# Nanobody variants against a bacterial STAS domain-containing protein

Target, a bacterial STAS domain-containing protein: MLFIWFPFSNDVNNNSSILFGLFDEFLWVRCSGRGSFANSPTVKSLGDDYIASGGRLIVIDLETCSGIDSTFMGTLAGLSRRLLPIGGSVQIASPSERCLSALESLGLDALLSIEPPTAPWRGKVEQIRAALGTENAPSVHLDAKEQTLHVLNSHLTLSEMSEENEEKFRNVTDCLKEELERQNDQ

Starting nanobody, numbered sequentially: QVQLVESGGGLVQPGGSLRLSCAASGRNFLLYYMNWVRQPPGKGLEWVSGIMAADGDTTYADSVEGRFTIIRDNDKKMVYLQMTSLKTEDTAVYYCARTSILTGGMDYEGQGTQVTVSS

Modelled complex:
């Protein structure tokens, strides 16, 4: 067999969305469904554009997020590392117990501000969500090399956080480096 | 060329248990999100469960959460579905499928394995 696409009634990919809004003091990004390798390039692009425009505070709204993978978490970690030296941050709003546990298992509670009590969006969350509208963020289209590098950099960022993370991701990062070398020989 | 070979299906009574196996071939097994999907009689394909190599993250359809467990053995390139508390509505052909974390493409190639839950 060759590769086949098929529809799902419940799946990781079909129920996910990324909504966003630019507010005076922050970028709000609402991830519904799963945060994963599939939509983390979109989140990265929103964050990159915002930082380039002078923005300093990115809020990731996980209220309706059912789960996050390591590529998504590495993407958030990467944005945080760019923001911290310039006085900015990545903040997490309304994570489920599952999402919170995932963040904590990789030590991201030390790098991200989870539910900060003094954030400028406190007391305004329902108003913010109502203002986002219903249009998804433009999907980012990465070619094979770009996607491989995205996934690799996300995991390298996580690996640099601790020895535990480095050990956890070593086999995957080795595999990604080998794949990138194969792609570069083309 | 990739092959995904399912096995372990059979006839069981309601409340029973089965463990399905999927043997995968091909390179870069670690770069795939591995899935179980099923096709009940006269119906379309339905996603059941998935597992990620990098962080071991597992996901389940609402209809099977708490009853089914997906397991991955990266050294042996094996994926399993441990099914318990089986119901007649779990009757289906079960397929192993993979999603590339680099391209997002999903595929499956096997014949599937039949699970029949009936008295």

Nothing was measured in the laboratory: all structures and outcomes were computed predictions.

## Ala54Ile

Binder Ala54, in the second binding loop (CDR2), rested against target Phe169 and Val172. Versus the starting design, the Ala54Ile variant was predicted to be the stronger binder, and it was carried forward. Isoleucine kept both contacts and reached target Lys168, probably covering this hydrophobic patch more fully.

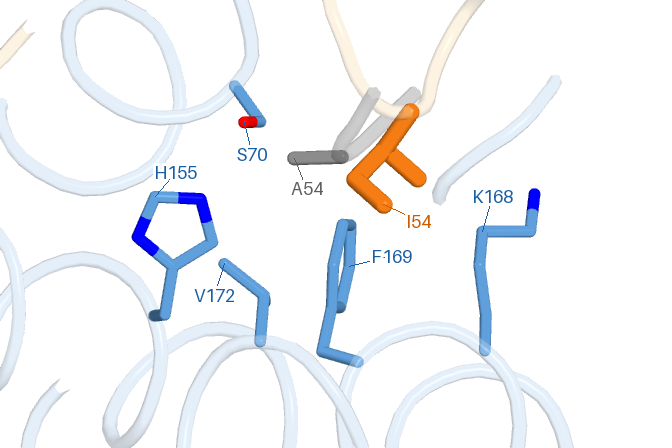
Ala54Ile, with the old side chain gray, the new one orange, and target residues including Lys168, Phe169 and Val172 blue. These views use one predicted model apiece and draw its polar contacts as dashes; the description keeps to bonds found in a majority of the models.

## Leu102Ala

Binder Leu102, in CDR3, touched the target's helical residues Thr148, Val151 and Glu179. With Leu102Ala present, the binder's hold was expected to loosen. The pose shifted, and alanine retained only Thr148 as a partner. New backbone hydrogen bonds to it apparently could not replace leucine's nonpolar reach.

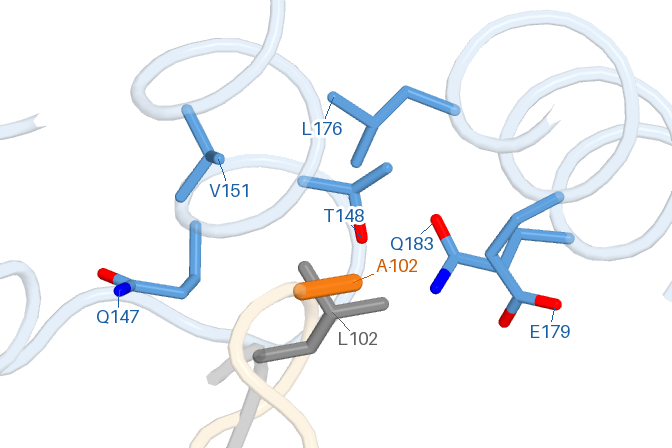
Leu102Ala beside target Thr148, Val151 and Glu179.

## Leu30Ile

Binder Leu30, in CDR1, lay against Asn171, Val172 and Cys175 on a target helix. Relative to the best design so far, predicted binding stayed about the same with Leu30Ile, which was not kept. Isoleucine held all three contacts despite a shifted pose, suggesting that either isomer fitted.

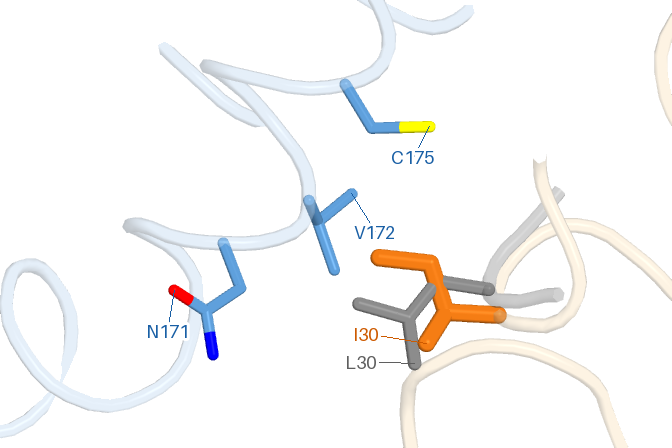
Leu30Ile beside target Asn171, Val172 and Cys175.

## Met52Asp + Ser100Asp

Binder Met52 contacted target Arg34 and Asp69, while binder Ser100 grazed target Phe37. Engineered into the best design so far, the two aspartates roughly preserved modelled binding and were not adopted. Asp52 only brushed Asp69, and Asp100 remained marginal at Phe37, so methionine's packing may have been dispensable.

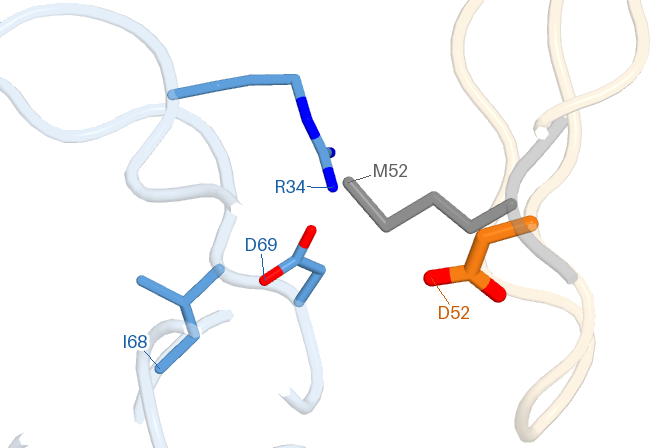
Met52Asp near target Arg34, Ile68 and Asp69.

## Ile101Tyr

Binder Ile101, in CDR3, leaned on target loop residue Phe37 and made a backbone hydrogen bond to target Gln147. The computed verdict on Ile101Tyr was greatly reduced binding. No reliable pose emerged, perhaps because the aromatic ring was too bulky for the site.

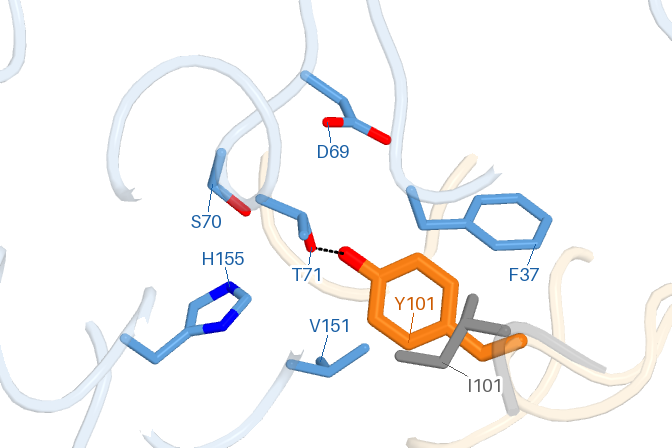
Ile101Tyr with target Phe37, Val151 and His155.

## Leu102Pro

This trial put proline in place of binder Leu102, the partner of target Thr148, Val151 and Glu179. Versus the best design so far, the variant was predicted to be a far weaker binder. Its placement was uncertain. Proline restricts the backbone and lacks an amide hydrogen, so it may have distorted CDR3.

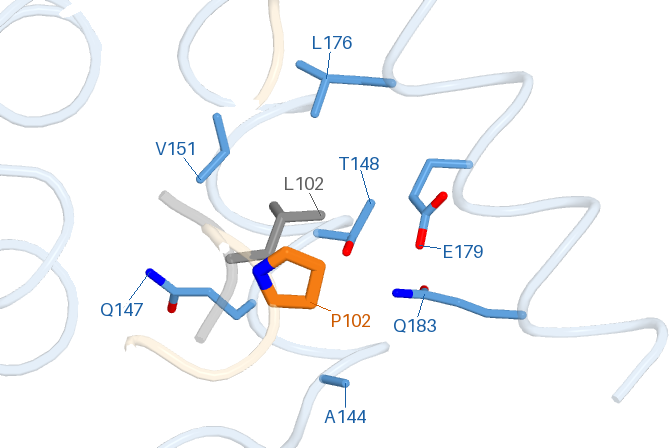
Leu102Pro with target Gln147, Thr148 and Val151.

## Leu102Lys

Lysine replaced the same binder leucine, which spanned target Thr148, Val151 and Glu179. With Leu102Lys present, the modelled hold loosened sharply. No dependable arrangement was found. Despite the nearby glutamate, a charge was probably costly against the nonpolar part of this surface.

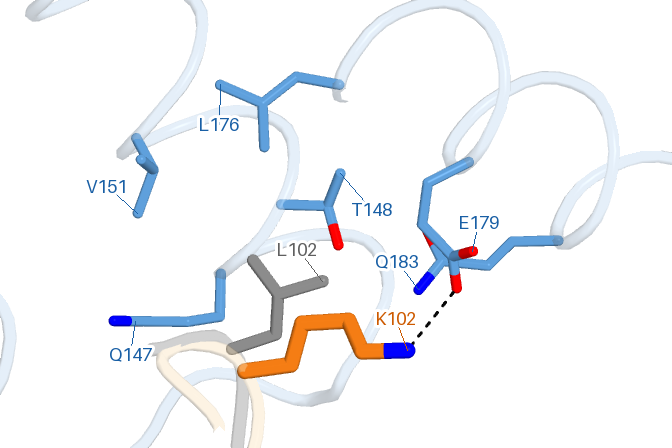
Leu102Lys with target Val151, Leu176 and Glu179.

## Asp107Val

Binder Asp107, late in CDR3, had no consistent target partner. For Asp107Val, computed binding was essentially unchanged from the best design so far, and the swap was left out. Valine met target Phe3, but the pose moved and binder Tyr33 lost target Phe37 and Asp69, so gains and losses may have cancelled.

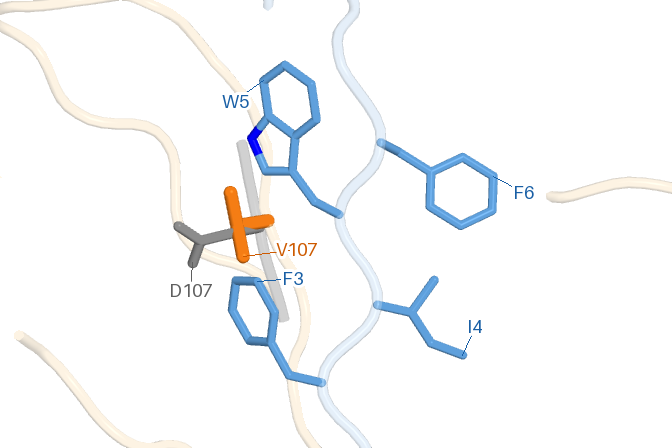
Asp107Val near target Phe3, Ile4, Trp5 and Phe6.

## Tyr33Arg + Asp57Glu

Binder Tyr33 touched target Phe37 and hydrogen-bonded to target Asp69, while binder Asp57 formed salt bridges with target Arg34 and Arg98. Built into the best design so far, the pair of swaps loosened predicted binding. In a shifted pose, Glu57 kept both bridges, whereas Arg33 merely skimmed target Asp11 and Val12. Neither swap was tested alone, leaving the cause unresolved.

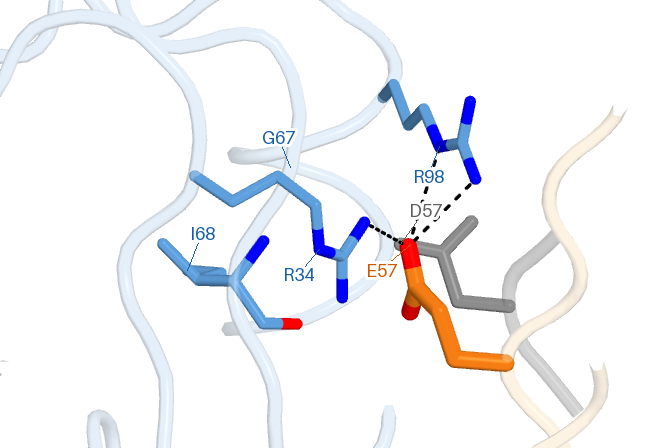
Asp57Glu with target Arg34 and Arg98.

## Asp55Gly

Binder Asp55, in CDR2, made glancing contact with target Ser70 and Met73. The verdict on Asp55Gly was little change in predicted binding, and aspartate stayed. The pose shifted and glycine found no steady partner, suggesting that this side chain had contributed little.

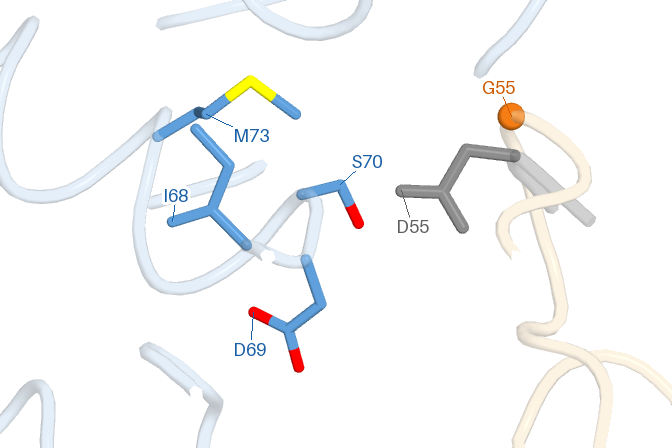
Asp55Gly near target Asp69, Ser70 and Met73.

## Leu102Thr

This trial placed threonine where binder Leu102 met target Thr148, Val151 and Glu179. Against the best design so far, the variant was expected to be the weaker binder. The pose moved and only Thr148 remained in contact, probably because threonine was too short and polar to cover the patch.

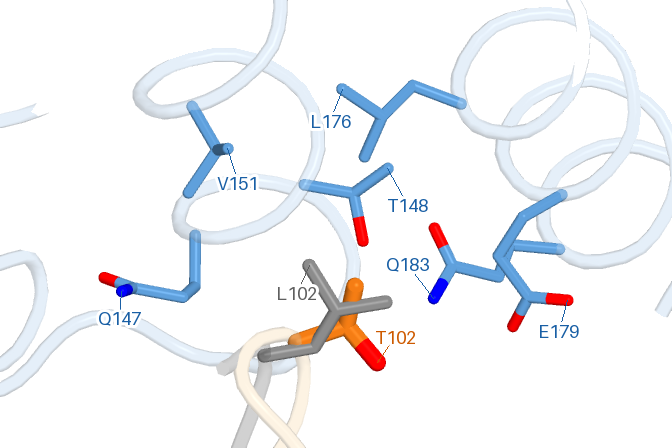
Leu102Thr beside target Thr148, Val151 and Glu179.

## Thr58Ala + Ile101Tyr

Binder Thr58 made a backbone hydrogen bond to target Arg98, and binder Ile101 engaged target Phe37 and Gln147. With both swaps present, the predicted hold loosened greatly. The binder could not be placed reliably. Ile101Tyr alone had also caused a large loss, so the effect of Thr58Ala could not be read.

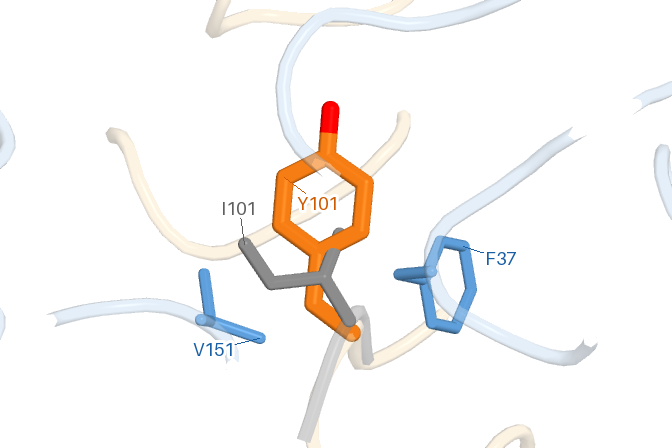
Ile101Tyr, from the paired swap, with target Phe37 and Val151.

## Leu30His

Histidine replaced binder Leu30, which sat on target Asn171, Val172 and Cys175. Relative to the best design so far, modelled binding deteriorated severely. Histidine kept the first two contacts but lost Cys175. Its flat, polar ring likely suited this helix face less well than an aliphatic chain.

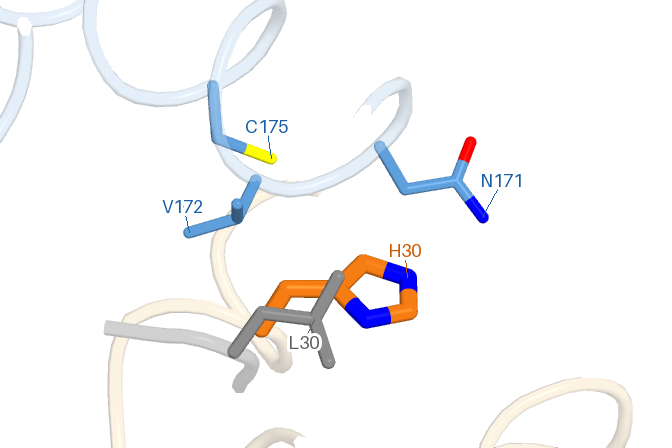
Leu30His beside target Asn171, Val172 and Cys175.

## Leu102Phe

Phenylalanine took the place of binder Leu102, next to target Thr148, Val151 and Glu179. Introduced into the best design so far, the swap greatly weakened computed binding. No trustworthy pose resulted. Hydrophobicity alone was apparently insufficient, and the rigid ring may not have fitted.

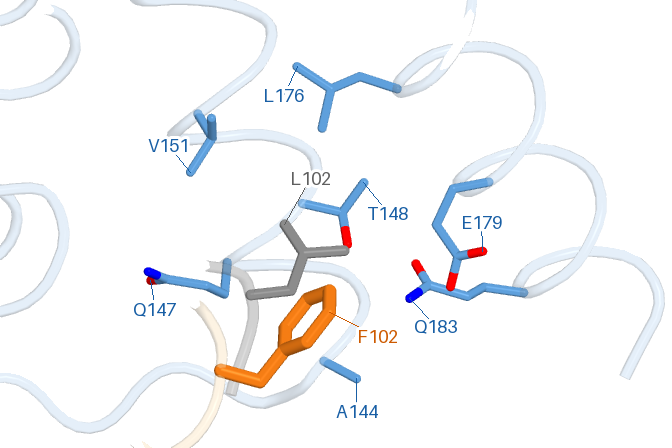
Leu102Phe with target Thr148, Val151 and Leu176.

## Ile101Leu

Binder Ile101, in contact with target Phe37 and Gln147, was exchanged for its isomer. The predicted verdict on Ile101Leu was much reduced binding. The pose shifted, yet leucine kept both interactions, so the contacts did not explain the loss. Isoleucine's branching near the backbone may have helped shape the loop.

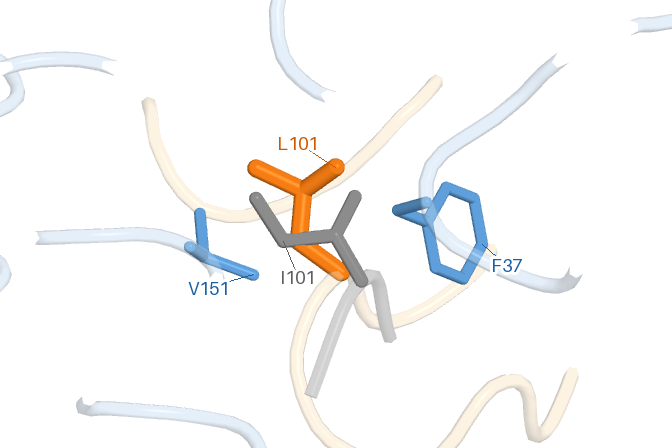
Ile101Leu beside target Phe37 and Val151.

## Ile101Arg

Arginine replaced binder Ile101, the neighbour of target Phe37 and Gln147. Versus the best design so far, this variant was modelled as a much weaker binder. Its pose was unresolved. A long, charged chain was presumably a poor substitute for compact packing against an aromatic ring.

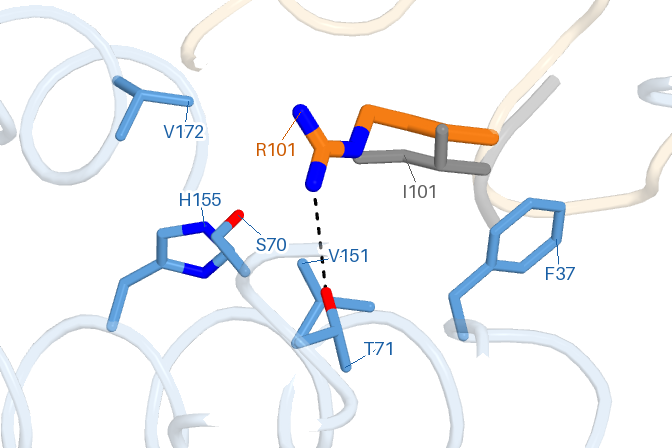
Ile101Arg with target Phe37, Val151 and His155.

## Tyr33Glu

Binder Tyr33, at the end of CDR1, contacted target Phe37 and Asp69, hydrogen-bonding to the latter. With Tyr33Glu present, the binder's hold was predicted to tighten, and the swap was carried forward. Glutamate kept only Phe37 as the pose shifted, while binder Arg27 and Asn28 gained packing against target Arg182 and Cys175, respectively. Local contacts did not explain the gain, which may have come from the repositioning.

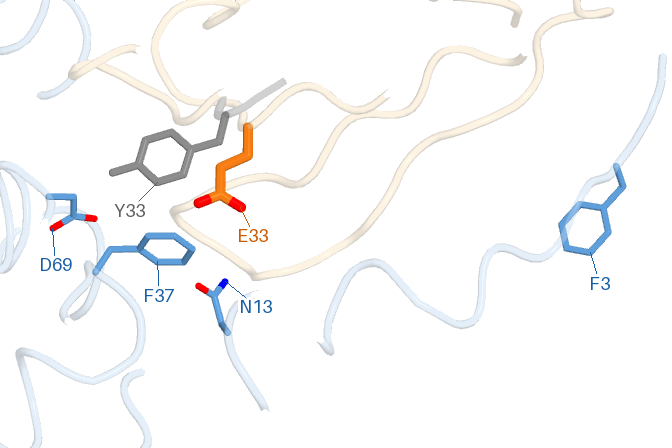
Tyr33Glu near target Phe37 and Asp69.

## Met52Ser + Gly104Phe

Binder Met52 lay against target Arg34 and Asp69, whereas binder Gly104, in CDR3, had no stable contact. Relative to the best design so far, predicted binding improved with Met52Ser + Gly104Phe, and both were kept. Ser52 met target Phe8, and Phe104 covered target Phe37 and Ala38. In the shifted pose, binder Glu33, Asn35 and Val37 gained target Phe8, Phe6 and Ile4, respectively, although some framework contacts were lost. Added aromatic packing and extra room at position 52 could each have helped, but the trial did not separate them.

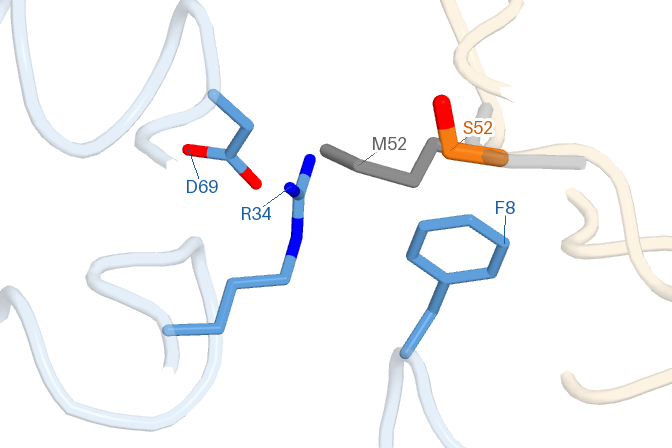
Met52Ser near target Phe8, Arg34 and Asp69.

## Tyr33Glu + Met52Ser + Ala54Ile + Gly104Phe

The best design overall combined these four swaps. It was predicted to bind far better than the start, with a confidently modelled interface.

Final sequence: QVQLVESGGGLVQPGGSLRLSCAASGRNFLLYEMNWVRQPPGKGLEWVSGISAIDGDTTYADSVEGRFTIIRDNDKKMVYLQMTSLKTEDTAVYYCARTSILTFGMDYEGQGTQVTVSS

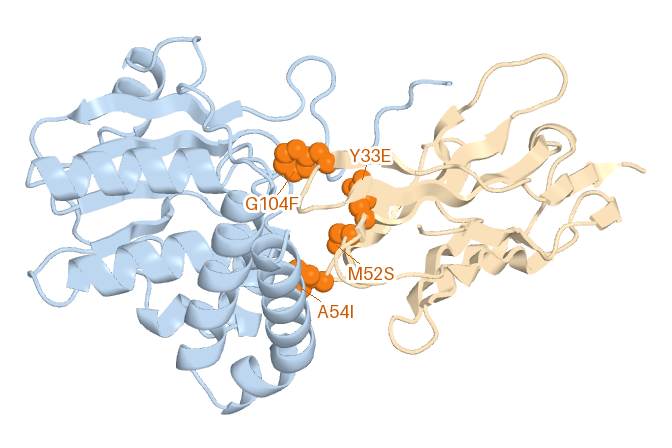
The whole final complex, with the target pale blue, the binder pale orange and side chains differing from the start as orange spheres.

Above all, the predictions favored aliphatic side chains of specific shape: binder Ile101 on target Phe37, binder Leu102 on target Thr148, Val151 and Leu176, and leucine or isoleucine at binder position 30 on target Asn171, Val172 and Cys175. At binder position 54, isoleucine was preferred to alanine beside target Phe169 and Val172.

They also favored the binder's Ser52 and Phe104 as a pair, and its Glu33, which in the final model hydrogen-bonded to target Ser9 and the Phe8 backbone. Binder Asp57 kept a salt bridge to target Arg34, and framework residues Val37, Leu45 and Trp47 covered the target's hydrophobic N-terminal segment, although no trial isolated their value. Binder positions 55, 100 and 107 tolerated the swaps tried.

The changes to avoid, by these predictions, were histidine at binder position 30, Tyr33Arg + Asp57Glu together, small, polar, charged, aromatic or proline residues at 102, and tyrosine, arginine or even leucine at 101.